# Editing a nanobody against papillomavirus protein E6

Target, protein E6 from Papillomaviridae (possibly a single domain of it): MEFISPIIVGNYDFLGIVFQPAPVTIKDMFCKALSLFSMAGVSPTSVDEYCKTFDVSFFNVKIPCLFCNFDLSLVDLAGFVNKGLSLVWRGNKCFACCIKCLKLSAKFERENFMRCTVSGEALEYLLKEPLSQIIIRCLYCYKRLDFIEKIDCCYAELPFCLIRCHWRNCCRLCRFENERSRT

Starting nanobody, numbered sequentially along the chain: QVQLQESGGGLVQAGDSLRLSCTTSGSISGISDMGWFRQAPGEEREFGASISRSDRTKYADSVKGRFTISRDNAKNTVYLQMNSLKAEDTAVYYCAALTSGTYGRNTPSLYWGQGTQVTVSS

The structures and effects described here were computed by a structure prediction model, not measured, and real binding may differ.

## 1. G35E and G101Y

Against the target, the form with G35E in CDR1 and G101Y in CDR3 was predicted to perform worse than the starting design. Both edits replaced a small, flexible glycine with a much larger residue, one acidic and one aromatic. Neither design could be placed reliably on E6, so no contacts explained the decline, and the starting design was kept.

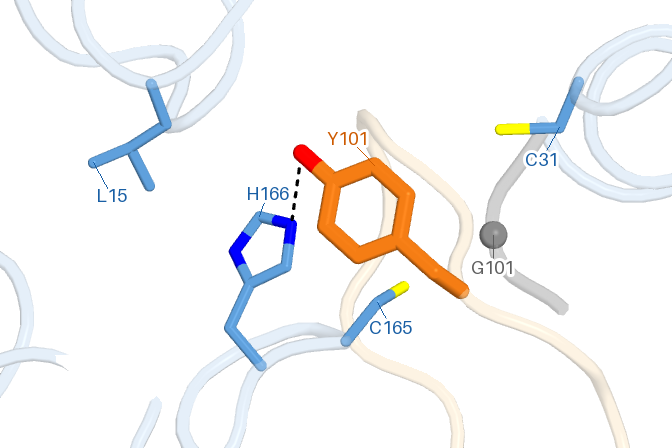
G101Y near target L15, C31, C165 and H166, with the old binder laid onto the new pose, the old side chain gray, the new one orange and target residues blue. Here and below, any dashes link polar atoms that lie close in one sampled model; only those that persist from model to model count as bonds in the text.

## 2. D33N and T99I

On this prediction, D33N in CDR1 together with T99I in CDR3 would make binding weaker. The first edit removed a negative charge with little change in shape, and the second exchanged a hydroxyl for more hydrocarbon. The binding pose remained uncertain, leaving the cause unknown. Neither edit was carried forward.

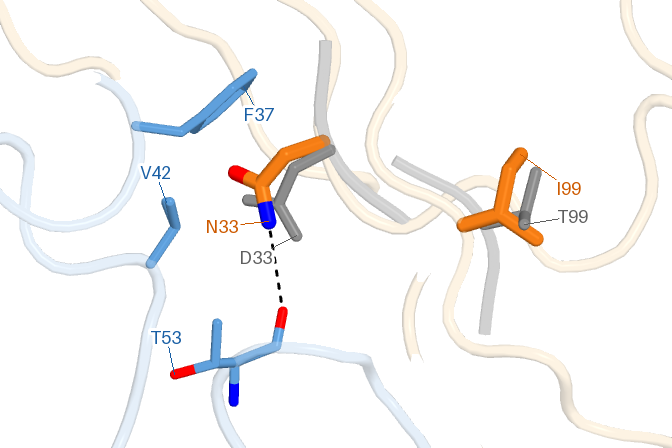
D33N and T99I near target F37, V42 and T53, with the old binder laid onto the new pose.

## 3. S50T and Y103H

Set beside the starting design, the variant with S50T in CDR2 and Y103H in CDR3 was expected to bind more weakly. Threonine kept the serine's hydroxyl but added a methyl group, while histidine offered a smaller, more polar ring than tyrosine. With no dependable pose in which to examine them, neither edit could be singled out. Both were dropped.

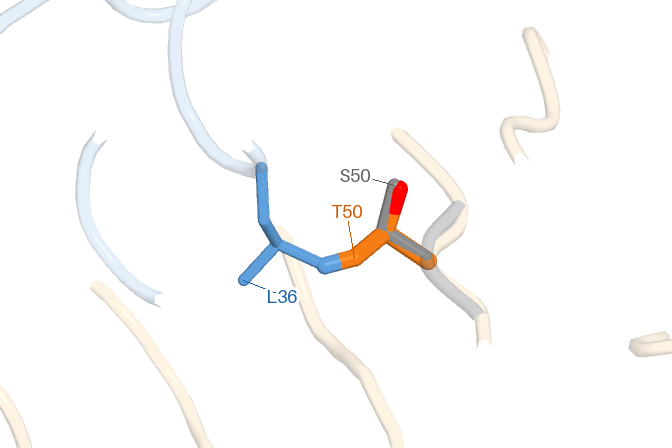
S50T near target L36, with the old binder laid onto the new pose.

## 4. S50L and K58T

The CDR2 edits S50L and K58T seemed to hurt predicted binding. Leucine put a hydrophobic branch in place of a small hydrogen-bonding group, and threonine removed the lysine's reach and positive charge. The model again settled on no clear arrangement of the two proteins, and the starting design stayed.

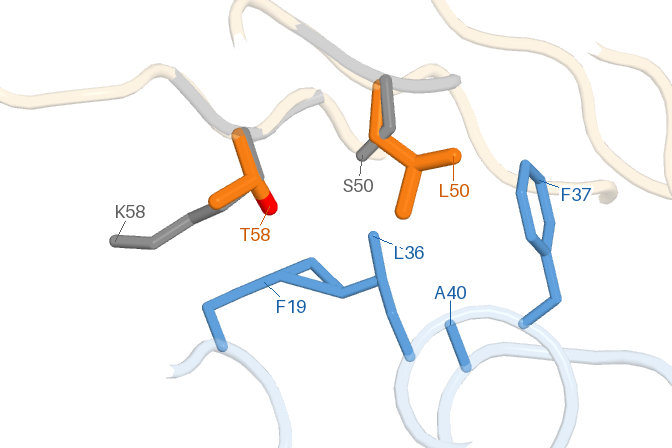
K58T and S50L near target F19, L36, F37 and A40, with the old binder laid onto the new pose.

## 5. L110G

The L110G form, edited in CDR3, performed worse than the starting design in the prediction. Glycine stripped away a hydrophobic side chain and loosened the backbone. Either change could have mattered, but without a trustworthy pose there was no telling which. The leucine was retained.

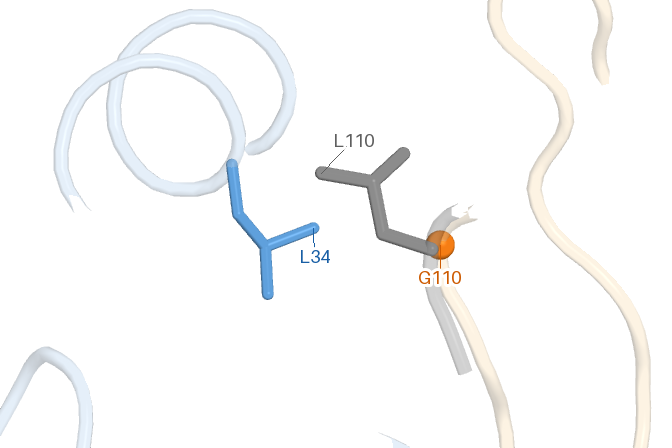
L110G near target L34, with the old binder laid onto the new pose.

## 6. T102L and L110V

Making T102L and L110V together in CDR3 was predicted to weaken binding. Position 102 lost its polar group, and position 110 stayed hydrophobic but became shorter. The pose was still unresolved, so the loss could not be traced to any contact, and the pair was discarded.

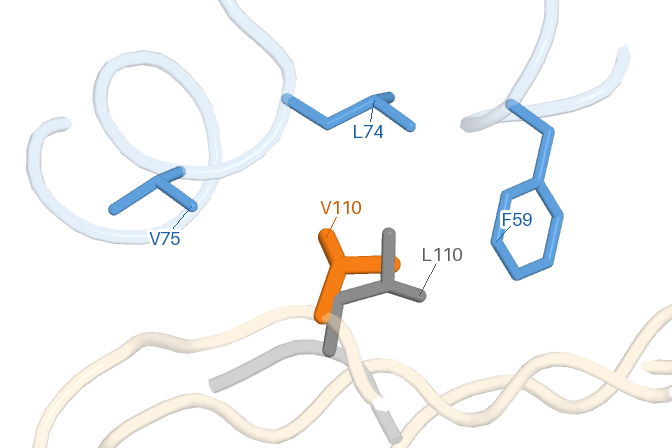
L110V with target F59, L74 and V75.

## 7. T102Q

Compared with the starting design, the T102Q variant was expected to bind more tightly. This CDR3 edit supplied a longer side chain ending in an amide, and the binder now took up a pose in which Q102 lightly brushed N82 in a target helix. Extra polar reach may have suited that polar neighbor, although so faint a contact hardly explained the gain. T102Q became the best design so far.

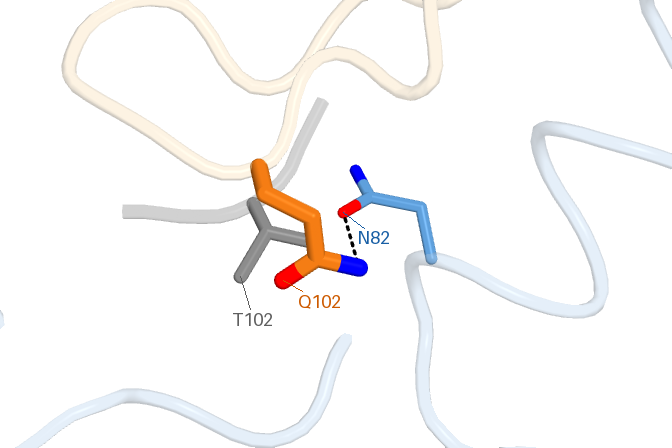
T102Q with target N82.

## 8. M34T and T107P

M34T in CDR1 and T107P in CDR3 seemed to help predicted binding greatly. Their contacts did not explain why: binder residue 34 grazed target F59 before and after, and residue 107 lay against target L173 in both designs. Proline restricts the backbone and may have steadied CDR3 while presenting a nonpolar ring to the leucine, but the effects of the two edits could not be separated. Both joined T102Q in the best design so far.

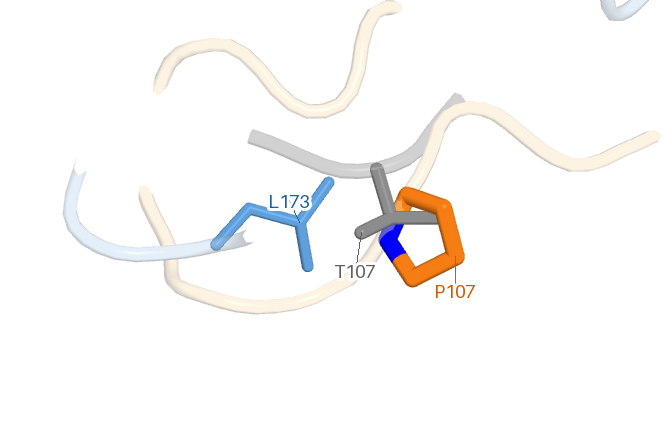
T107P with target L173.

## 9. P107V and S109T

Against E6, the form carrying the CDR3 edits P107V and S109T was predicted to perform far worse than the best design so far. Binder P107 had rested on target L173, whereas valine made no lasting contact. T109 only skimmed target V75, as serine had, and binder L110 took over from L98 in packing against target L74.

Since valine is also nonpolar, the result suggested that proline's shape mattered, though S109T may have contributed. Neither edit was kept.

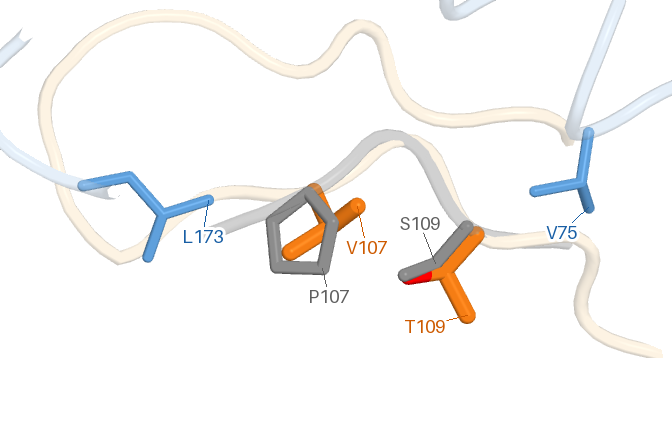
P107V and S109T with target V75 and L173.

## 10. R105G and N106G

By this prediction, R105G and N106G in CDR3 would make binding much weaker. Binder R105 had lain against target R172 despite their shared positive charge, and N106 had just reached target L173. Neither glycine held a contact.

Elsewhere, binder P108 left target G79, L110 replaced L98 against target L74, and binder R56 came close to the similarly charged target K52. Adjacent glycines may have made the loop too flexible to hold its shape. The variant was set aside.

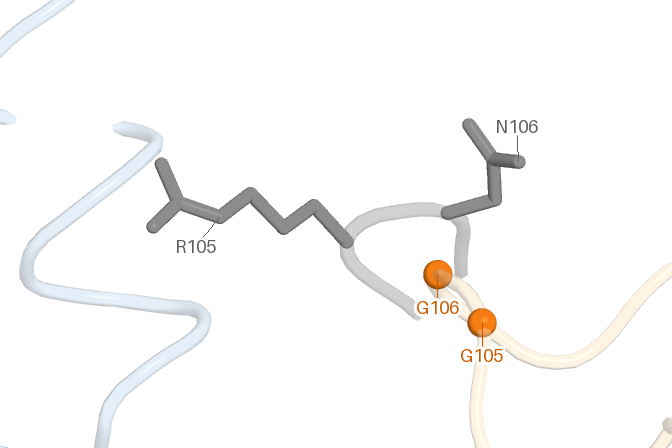
R105G and N106G, with the old binder laid onto the new pose and no target residue near enough to draw.

## 11. G35K and R105N

Relative to the best design so far, the variant with G35K in CDR1 and R105N in CDR3 was expected to bind far more weakly. Binder G35 had sat at the edge of target F59, and R105 against target R172, but after the edits no reliable pose remained. A long, charged lysine may have been hard to fit beside the phenylalanine ring, although it was not tested alone. Both edits were dropped.

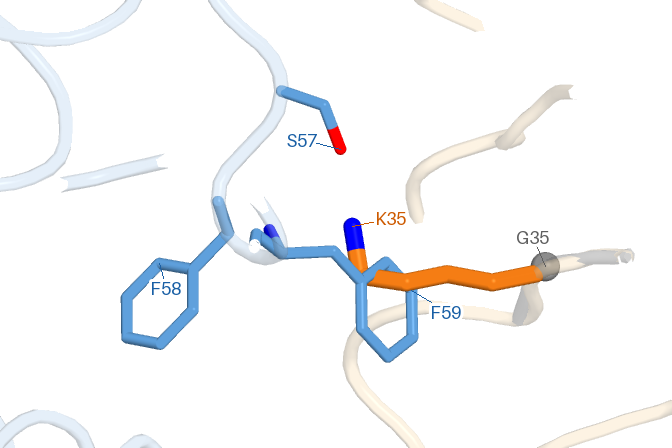
G35K with target S57, F58 and F59, the variant laid onto the earlier design's pose.

## 12. G35Y and S50G

G35Y in CDR1 with S50G in CDR2 seemed to hurt predicted binding badly. Binder S50 had hydrogen-bonded to target S57 and pressed against target F59, close to G35. Glycine could not make that side-chain bond, tyrosine added bulk, and the model could no longer place the binder with confidence.

Glutamate, lysine and tyrosine at position 35 had now all appeared in poorer variants. That suggested limited room, though each came with a second edit. G35 and S50 stayed.

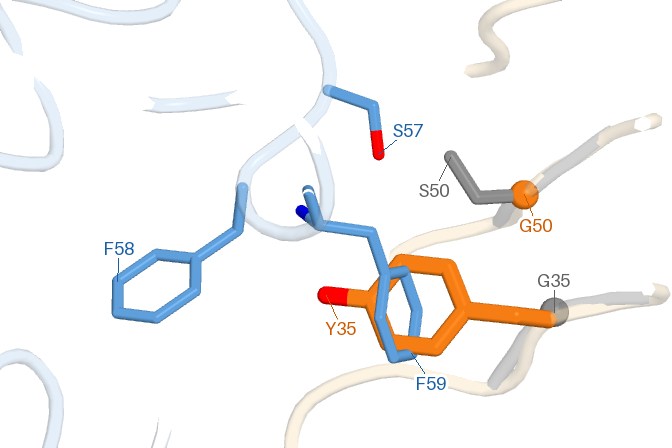
G35Y and S50G with target S57, F58 and F59, the variant laid onto the earlier design's pose.

## 13. A96P and G104Q

The form with A96P and G104Q, both in CDR3, performed worse in the model than the best design so far. P96 still packed against target F59, as alanine had, while Q104 lost the glycine's slight touch on target R172.

The pose also moved. Binder D33 gained packing on target S57 and a hydrogen bond to the backbone of target F58, and the backbone of binder T34 bonded to S57. However, binder F47 came off target S57 and F59, and binder S50 lost its bond to S57. The new contacts apparently did not repay those losses, and the edits were not kept.

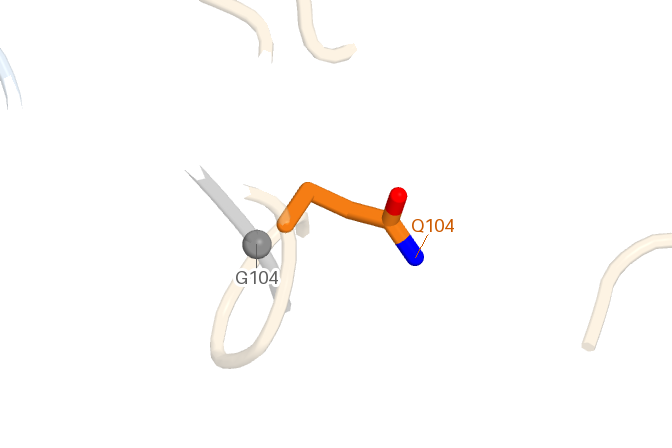
G104Q, with no target residue near enough to draw.

## 14. P107E and L110V

On this prediction, the CDR3 pair P107E and L110V would weaken binding sharply. Binder P107 had packed on target L173, and L110 had lightly touched target F59, L74 and V75. The variant had no dependable pose. Glutamate removed the backbone restraint and brought a charge to a nonpolar contact, a plausible cause given variant 9, though again the proline was not changed alone. The best design so far stood.

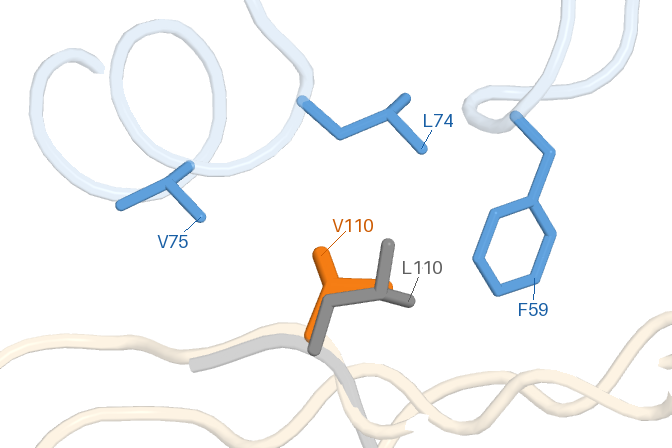
L110V with target F59, L74 and V75.

## 15. R105A

The R105A variant and the best design so far were predicted to bind about equally. In place of the CDR3 arginine's close approach to target R172, alanine only grazed target R172 and L173. Lost packing and relief from charge repulsion may have canceled out.

The arginine side chain thus looked dispensable, which pointed to the particular replacements or the accompanying edits as the trouble in variants 10 and 11. R105A was not carried forward.

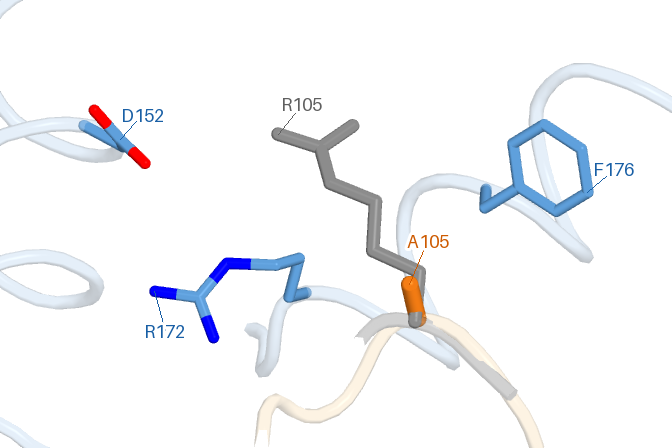
R105A with target D152, R172 and F176.

## 16. K58Y and P108L

K58Y in CDR2 and P108L in CDR3 seemed to help predicted binding. Binder K58 had made a salt bridge with target D55 and a hydrogen bond to its backbone. Tyrosine gave up the salt bridge but hydrogen-bonded to D55 and kept the packing along target D55, V56 and S57. Binder P108 had rested on target A78 and G79, whereas leucine reached target F58, A78 and V81 and formed a backbone hydrogen bond to target N82.

The pose shifted, bringing binder F37 against target L74 and binder L110 against target F59 and L74. Binder L98 left target L74 and A78, and binder F47 left target S57. Better coverage of the hydrophobic surface between the target's loop and helix was a plausible reason for the gain, but neither edit could be credited alone. Both entered the best design so far.

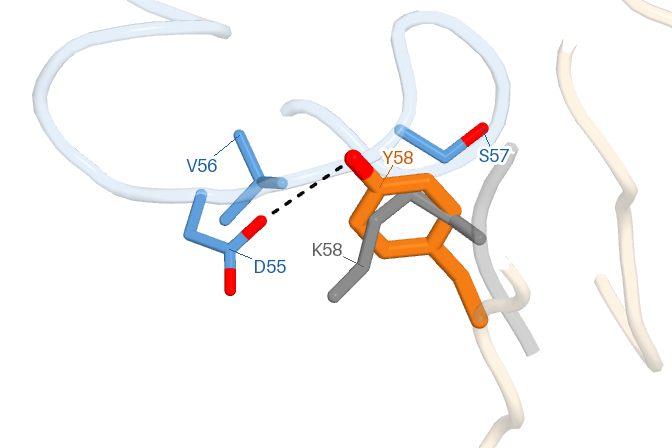
K58Y with target D55, V56 and S57.

## 17. G104R and L110V

Against the target, the form with G104R and L110V in CDR3 was predicted to perform on a par with the best design so far. Binder residue 104 made no stable contact as either glycine or arginine. The shorter V110 kept its packing on target L74 but lost target F59, perhaps tolerably because several other binder residues surrounded that ring. With no clear gain, both edits were left out.

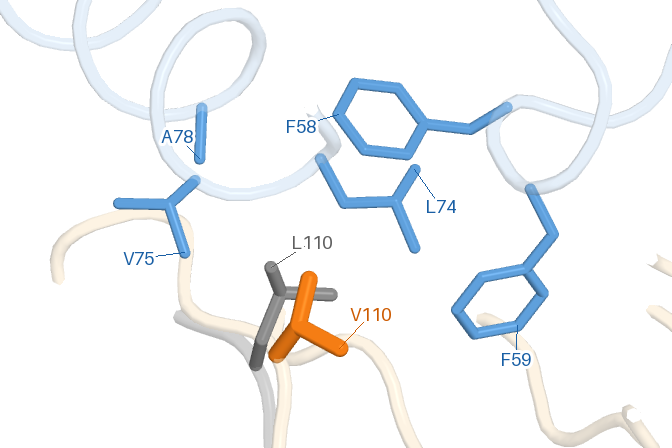
L110V with target F58, F59, L74, V75 and A78.

## 18. D33E

D33E in CDR1 was expected to make little difference to binding. Glutamate kept the aspartate's charge and its packing against target F59, and its extra length allowed a hydrogen bond to target S57. That bond brought no evident benefit, perhaps because a longer side chain costs more to hold in place. D33 was retained.

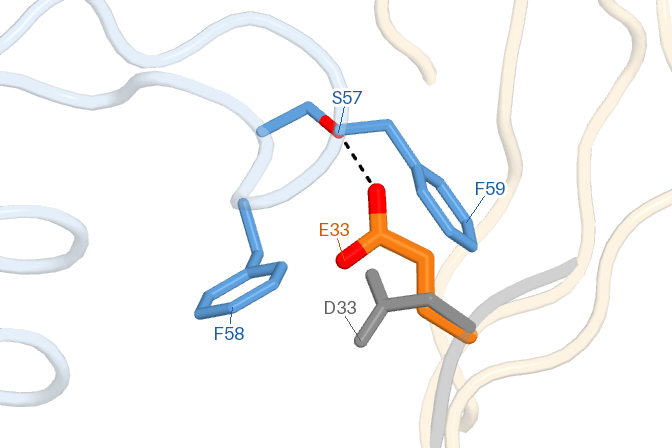
D33E with target S57, F58 and F59.

## The final design and what E6 asks of a binder

The best design overall was variant 16, carrying M34T, K58Y, T102Q, T107P and P108L. It was predicted to bind far better than the starting nanobody, with a confidently modelled interface.

Final sequence: QVQLQESGGGLVQAGDSLRLSCTTSGSISGISDTGWFRQAPGEEREFGASISRSDRTYYADSVKGRFTISRDNAKNTVYLQMNSLKAEDTAVYYCAALTSGQYGRNPLSLYWGQGTQVTVSS

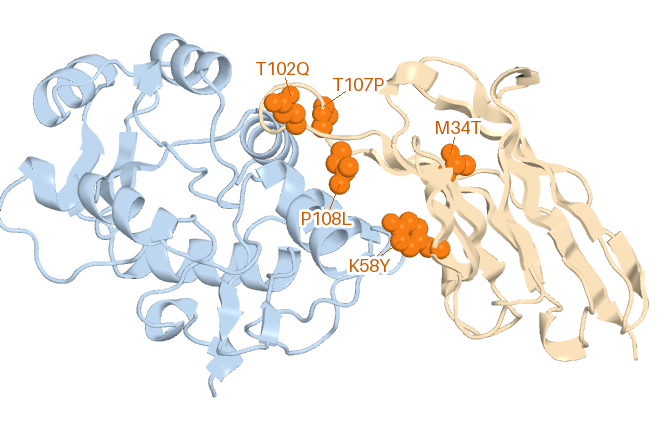
The whole final complex, with the target pale blue, the binder pale orange and the side chains that differ from the start as orange spheres.

The predictions favored a largely hydrophobic enclosure for target F59, built from binder F37, F47, A96, L98 and L110, with D33 and S50 also against the ring. Nonpolar side chains extended this surface onto the helix: binder F37, L110 and W112 covered target L74, while L108 bridged target F58, A78 and V81 and bonded through its backbone to N82. Valine appeared tolerable at position 110 in this setting.

Along the polar part of the target loop, the favored design offered hydrogen-bond donors and a positive charge. The small hydroxyl side chain of binder S50 met target S57, and binder Y58 and R56 engaged target D55 through a hydrogen bond and a salt bridge, respectively. Binder T34, Q102 and P107 came from improved variants but were not among the main final contacts, so any benefit from them may have been indirect.

The predictions argued against large side chains at binder position 35, replacing S50 or P107, proline at 96, and consecutive glycines at 105 and 106, although all of these warnings rested on paired edits. Adding a hydrogen bond or relieving a charge repulsion was not enough by itself. What the predictions favored was close nonpolar packing across target F58, F59 and the neighboring helix, bordered by polar contacts to D55 and S57.